# Substitutions in a nanobody directed at a PIN domain-containing protein

The starting design was a 114-residue nanobody (VHH), modelled against a patch of helix, strands and loops on a PIN domain-containing protein from the TACK group. All structures and binding effects described here were computed, and none was measured.

Starting nanobody: DVQLQESGGGLVQAGGSLRLSCAASGSNVNDVPMGWWRQAPGKEREFVARITRGIGTELADSVKGRFTISIDSAENTLALQMNRLKPEDTAVYYCFALNGRRYWGQGTQVTVSS

Target: MLEDRYIILDTSFLMALSEKKSISLDDLFRLYPKAKLVTTKSVISEIKGHLDGKRRSQARISLEIVERYNIGIFEDYDGSADEDVLKLSKELGKGAVVVTFDLELKERLLDLGIPVIYLRAGKKLVFEDPLRLSKED

A model of the two together, with the target as the first chain:
């Protein structure tokens, strides 16, 4: 049996789902069949901020995906979207993986020892665990 | 709504043991991530231990080998067994649950005398 995992979805991933047909939420379930897909209220607020702008269609589709897949929303995160994703990952511990296409957030997560799923070469989701090469601990 | 009530704190000599308990209501202790955090005077609240169904347990490095976290499903309680206590373990210990939002107990004081 594969372990349960919390996969934390950030704004960049959710917004990209409407644009990139090579990426789907099903790809996450192939990696972690019992994954619990979650995000924060601040990520949802950031996506909603695009509803009045040039990325309106992407934002609308992203919010529909969150509802359709029953993605859990952690409510009392009221900071910036990136800071709240980091905070939630630390509170969930080793069960947390963050999926993001934001290079700056990815590097911050890896520096903190938090595993990341990201897009390589615009085509494929790749898992990186910053601790898998370490034999210490 | 989840409600958490800690008990079991107190004064203990260094090297001694203490068992904290956290009674939960409004949630099944097996269904959500749960844990213990602590806050010493003048310091930020820090992680001590967590338990999550399907993932297992995690302990802060400072308490590994000395503390054990467990669940009593029949009583719907979370426990922290603290052995070989040190003065630096002195803190208010908070029960924590993550169920769509963060839930904290009121805290229980643990004081370890030298």
């Amino acid at each position: 049996m594969l372990e349960d995992r919390y996969i934390i979805l950030d704004t960049s991933f959710l917004m990209a789902l409407s644009e990139k047909k090579s990426i789907s939420l099903d790809d996450l379930f192939r990696l972690y069949p019992k994954a619990k897909l979650v995000t924060t209220k601040s990520v949802i607020s950031e996506i909603k901020g695009h509803l009045d702008g040039k990325r309106r269609s992407q934002a609308r589709i992203s919010l529909e995906i969150v509802e359709r897949y029953n993605i859990g929303i952690f409510e009392d995160y009221d900071g910036s979207a990136d800071e709240d994703v980091l905070k939630l990952s630390k509170e969930l511990g080793k069960g947390a993986v963050v999926v993001t296409f934001d290079l700056e957030l990815k590097e911050r997560l890896l520096d903190l020892g938090i595993p990341v799923i990201y897009l390589r070469a615009g085509k494929k989701l790749v898992f990186e665990d910053p601790l898998r090469l370490s034999k210490e601990d | 709504d989840v409600q958490l009530q800690e008990s079991g704190g107190g004064l203990v000599q260094a090297g001694g043991s203490l068992r904290l308990s956290c009674a939960a209501s409004g949630s099944n202790v097996n269904d959500v991530p749960m844990g213990w955090w602590r806050q010493a005077p003048g310091k930020e609240r820090e992680f001590v231990a967590r338990i999550t169904r399907g993932i297992g347990t995690e302990l802060a490095d400072s308490v590994k080998g000395r503390f054990t976290i467990s669940i009593d499903s029949a009583e719907n309680t979370l426990a922290l067994q603290m052995n070989r206590l040190k003065p630096e373990d002195t803190a208010v210990y908070y029960c924590f649950a993550l169920n769509g939002r963060r839930y904290w107990g009121q805290g229980t004081q643990v004081t370890v005398s030298s």

Residues were numbered sequentially along each chain, not by an antibody scheme. The nanobody's CDR3 lay along target residues F74 to Y77, with backbone hydrogen bonds from G100 and R102, and reached the target helix bearing E91 and L92. In CDR2, R50 hydrogen-bonded to the backbone at the end of that helix, while I55, T57 and E58 gathered around target K94 in the following loop. CDR1 contributed P33, which rested against target Y6 and L92.

Each mutant was made from, and compared with, the best design at that point, called the template.

## CDR3 at the target's helix and D76 loop

R102->V was predicted to be severely damaging. The arginine had formed salt bridges with target D76 and E91, hydrogen-bonded to D76 and lain against target Y77, although it sat near the like charge of target K87. With valine, the nanobody could not be placed reliably. A short, uncharged side chain presumably could not serve this acidic site.

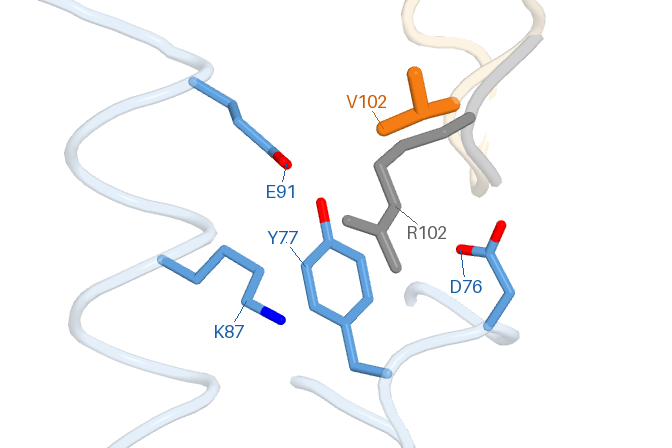
R102->V laid onto the template's pose, with the old side chain in gray, the new one in orange and target D76, Y77, K87 and E91 in blue. Dashes in these pictures mark polar contacts in a single prediction; the discussion ignores those that don't recur across predictions.

With L98->F, predicted affinity decreased sharply. Leucine had nestled against the hydrophobic target residues F74 and L92, and the mutant had no dependable binding mode. Phenylalanine is also hydrophobic, so its larger, rigid ring may have been a poor fit for the space.

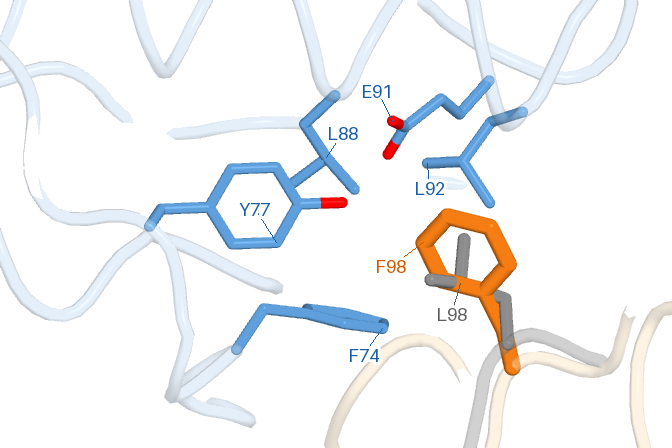
L98->F laid onto the template's pose, among target F74, Y77, L88, E91 and L92.

The substitution R101->Y was predicted to be deleterious. Arginine had rested against target D76, whereas the tyrosine mutant's position on the target was uncertain. Losing a positive charge beside the acidic target residues E75 and D76 was a plausible cause.

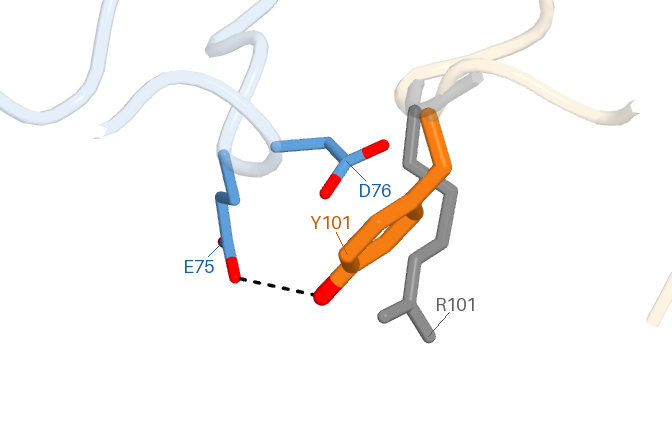
R101->Y beside target E75 and D76.

L98->D was predicted to be strongly deleterious. No well-defined arrangement replaced the leucine's contacts with target F74 and L92. Burying a carboxylate against nonpolar groups is costly, and together with the phenylalanine mutant this suggested that the site depended on both the hydrophobicity and the shape of leucine. The starting design remained the template.

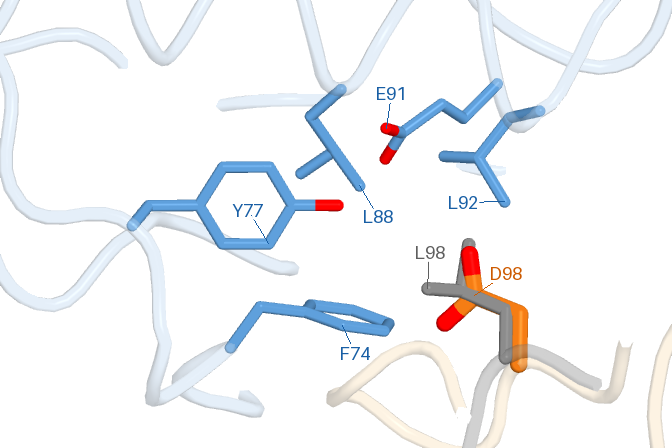
L98->D superposed on the template's pose, with target F74, Y77, L88, E91 and L92.

## CDR1, CDR2 and the contacts around target E91

D31->N was predicted to be advantageous. Aspartate had made no persistent contact, while asparagine grazed target Y6 and K36, and binder G54 gained a backbone-to-backbone hydrogen bond with target D4. Removing the charge may have let the neighbouring loops settle differently, although such light contacts did not establish a cause. The mutant became the template.

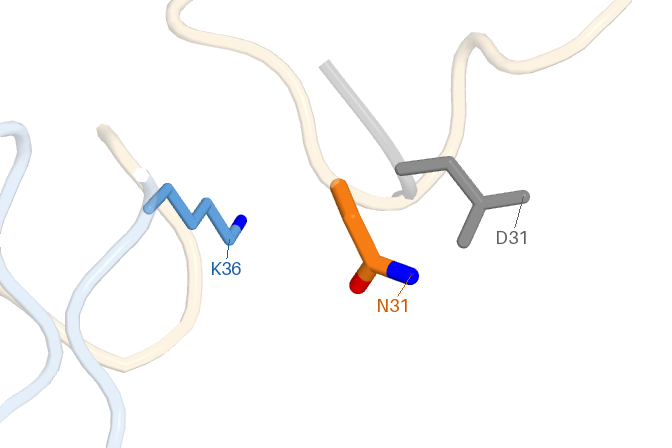
D31->N near target K36.

For T52->P, a large decrease in affinity was predicted. Threonine had only brushed target Y6, yet the mutant could not be positioned with confidence. So small a contact hardly explained the result. More likely, proline, which restricts the backbone and lacks an amide hydrogen, disturbed CDR2 between binder R50 and I55.

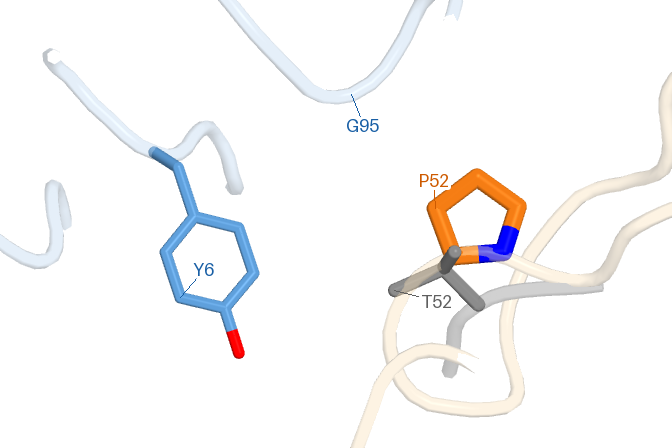
T52->P with target Y6 and G95.

F96->N was predicted to be highly damaging. The phenylalanine ring had lain against target E91, and with asparagine no reliable complex emerged. A small polar amide probably could not replace the broad surface that the ring offered to the glutamate's aliphatic stem.

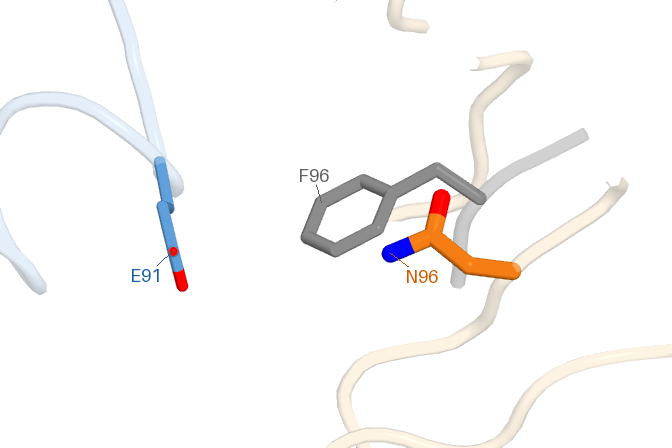
F96->N beside target E91.

In the R102->S mutant, predicted affinity decreased steeply. The template's arginine had paired with target D76 and E91 and contacted target Y77, whereas serine left the binding mode unresolved. Since polar serine and nonpolar valine both fared badly, the position appeared to need the reach and positive charge of arginine.

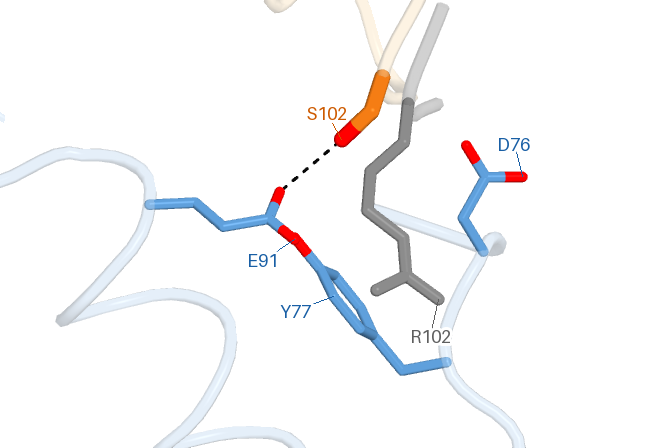
R102->S with target D76, Y77 and E91.

V32->H increased predicted affinity. Valine had no lasting contact with the target, while histidine lightly touched target Y6. Elsewhere, binder P33 lost its contact with target L92, and binder G54 its hydrogen bond with target D4. The imidazole may have suited the neighbouring aromatic ring, but the contacts did not readily explain the gain. H32 joined N31 in the template.

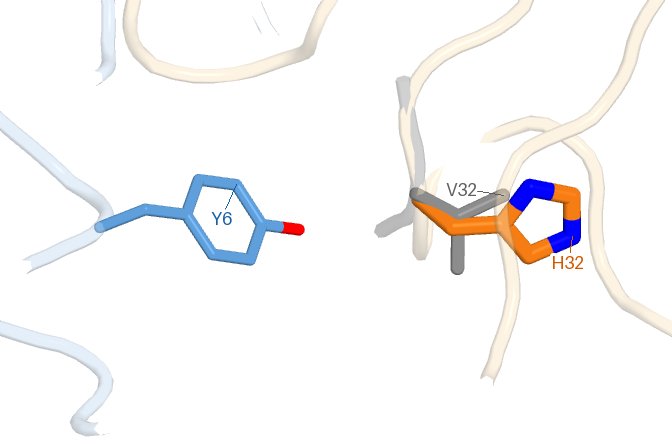
V32->H near target Y6.

The substitution F96->I was predicted to be severely deleterious. Where phenylalanine had covered target E91, isoleucine gave no trustworthy placement. Hydrophobicity alone therefore seemed insufficient. Taken with the asparagine mutant, this pointed to a need for the large, flat ring, either against the target or as support for CDR3.

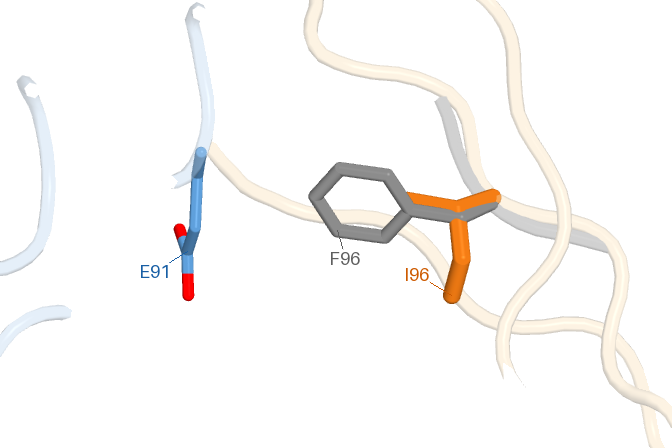
F96->I laid onto the template's pose, beside target E91.

E58->D was predicted to be damaging. Glutamate had contacted target G93 and K94 and hydrogen-bonded to the K94 backbone, while aspartate kept no stable contact. The charge was unchanged, so the likely cause was length: one methylene shorter, the side chain apparently could not reach the loop.

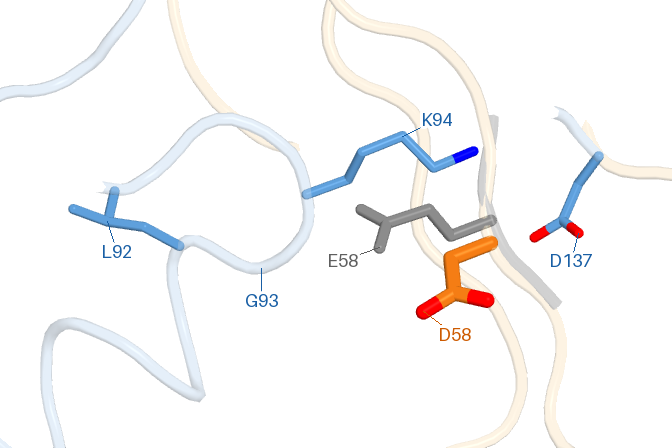
E58->D with target L92, G93, K94 and D137.

## The target's F74 strand and the region around its Y6

G100->Y was predicted to be beneficial. Glycine had offered only a backbone-to-backbone hydrogen bond with target E75. Tyrosine kept that bond and laid its ring against target G72 and F74. The added packing appeared to outweigh the loss of the salt bridge between binder R102 and target D76. Y100 was carried forward in the template with N31 and H32.

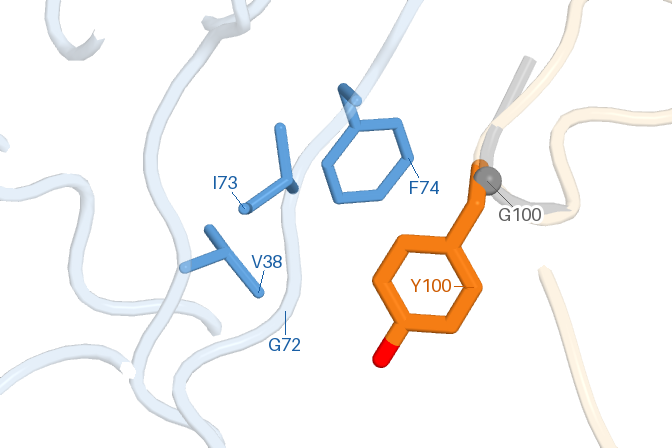
G100->Y with target V38, G72, I73 and F74.

R53->V was predicted to be neutral. Arginine and valine each made only glancing contact with target D4, which suggested that neither charge nor length mattered much at this peripheral position. The template kept R53.

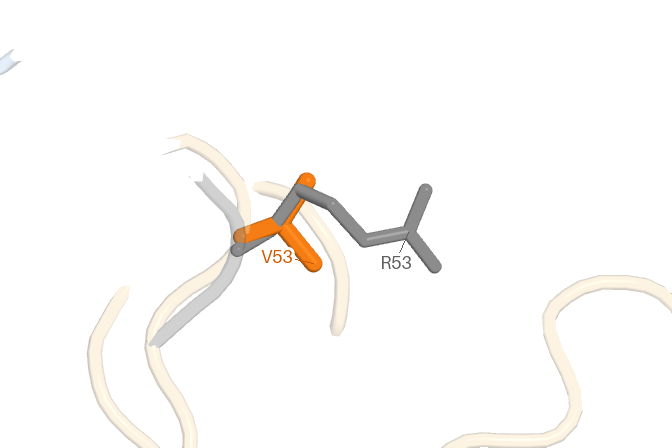
R53->V, with no target residue close enough to be drawn.

With Y100->N, predicted affinity decreased. Asparagine preserved the backbone hydrogen bond with target E75 but gave up the packing against target G72 and F74. This supported the inference that the tyrosine's advantage came from its ring covering the strand.

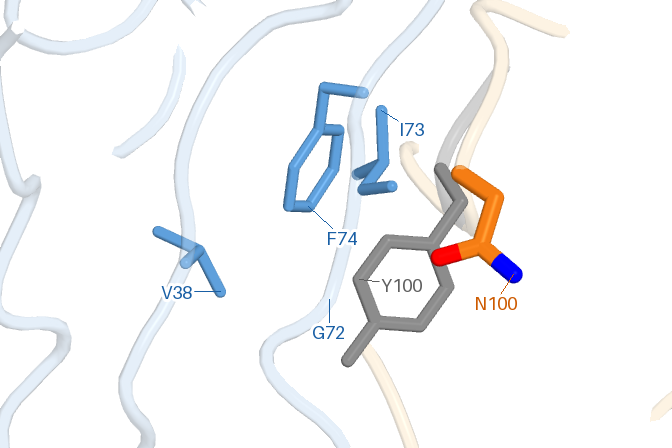
Y100->N beside target V38, G72, I73 and F74.

Y100->H was predicted to be deleterious. Histidine retained the bond with target E75 and added a hydrogen bond to the backbone of target I73, but no longer lay against target G72 and F74. The new polar contact apparently did not compensate for the surface lost with a smaller, more polar ring.

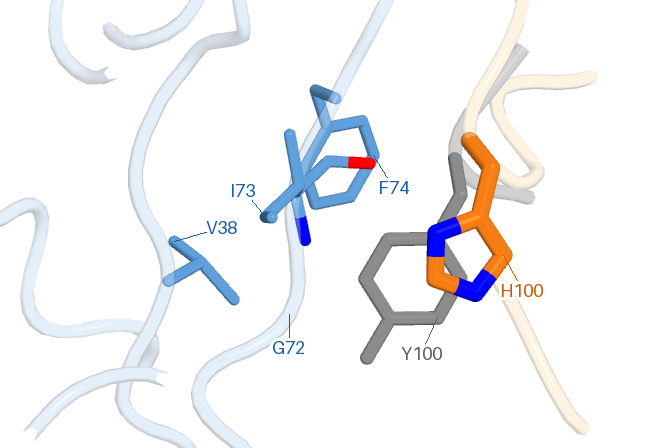
Y100->H near target V38, G72, I73 and F74.

For I55->G, a decrease in affinity was predicted. Isoleucine had sat among target D4, Y6, K94 and G95, and glycine held none of these contacts. Binder R50 also parted from target L92. Binder P33 regained L92, and binder R53 reached target Y6 and hydrogen-bonded to the backbone of target K34, but these adjustments seemingly could not make up for the missing bulk.

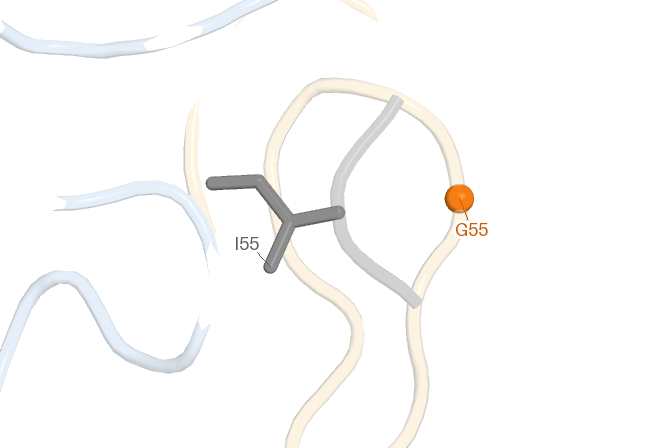
I55->G with the old binder laid onto the new pose and no target residue near enough to be drawn.

Y100->W was predicted to be tolerated, with essentially no change. Tryptophan kept the bond with target E75 and the contacts with target G72 and F74, and extended to target V38 and I73. Binder R102 also gained packing against target E91. The wider coverage brought no clear benefit, suggesting that tyrosine already supplied most of the useful surface, and Y100 was retained.

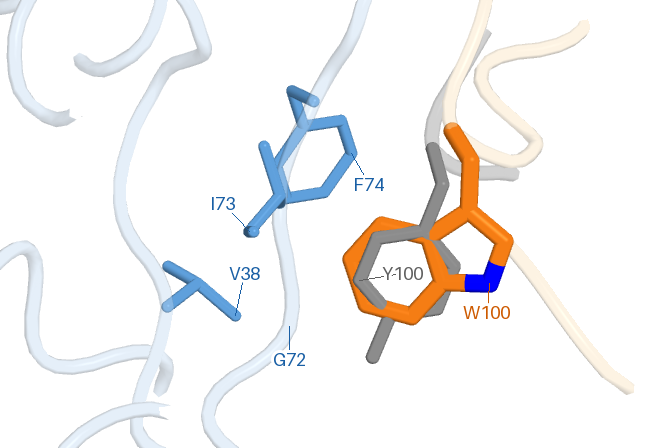
Y100->W with target V38, G72, I73 and F74.

H32->D was predicted to be damaging. The histidine's faint contact with target Y6 disappeared, and aspartate made no consistent contact, although binder W37 came to rest against target E91. Histidine had thus fared better than both valine and aspartate, perhaps because only it reached Y6, though so light a contact was thin evidence.

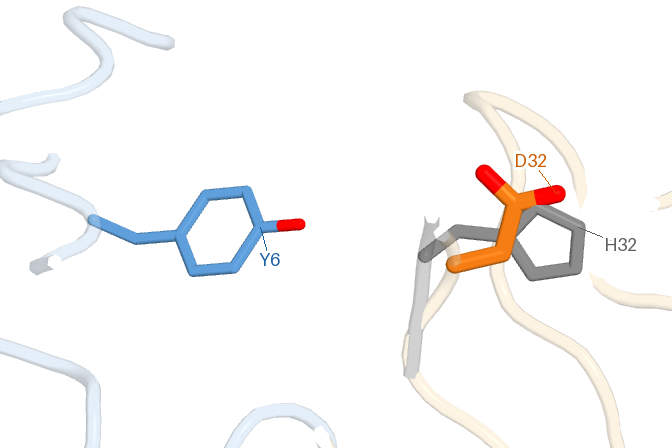
H32->D near target Y6.

## The whole interface

The best design overall carried D31->N, V32->H and G100->Y. Together these were predicted to be strongly advantageous over the starting design, and the interface was modelled with confidence.

Final nanobody: DVQLQESGGGLVQAGGSLRLSCAASGSNVNNHPMGWWRQAPGKEREFVARITRGIGTELADSVKGRFTISIDSAENTLALQMNRLKPEDTAVYYCFALNYRRYWGQGTQVTVSS

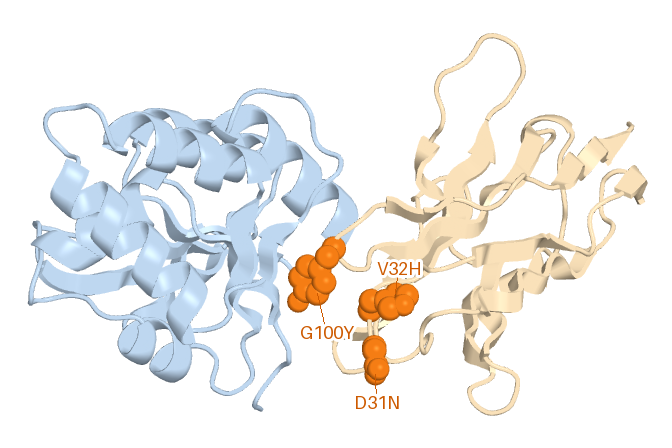
The whole final complex, with the target in pale blue, the binder in pale orange and the side chains that differ from the start as orange spheres.

The predictions favored a CDR3 that matched both the acidic and the nonpolar parts of this site. Arginine was preferred at binder positions 101 and 102: in the final model, R101 formed salt bridges with target E75 and D76, while R102 paired with target E91 and hydrogen-bonded to D76. Leucine suited position 98, against target F74 and L92, and position 100 favored a large aromatic residue, tyrosine or tryptophan, over target G72 and F74. Phenylalanine was strongly preferred at position 96, although it was not among the final model's main contacts.

In CDR2, the predictions favored hydrophobic bulk at position 55 and the full length of glutamate at 58, both directed at the target's K94 loop. Binder R50 and T57 kept their hydrogen bonds but were never varied, and position 53 accepted valine. In CDR1, asparagine at 31 and histidine at 32 were favored for less evident reasons.

The predictions argued against shortening the side chains that reached the target, removing the positive charges at 101 and 102, putting a charge or a bulkier ring at 98, introducing proline at 52, and placing aspartate at 31 or 32.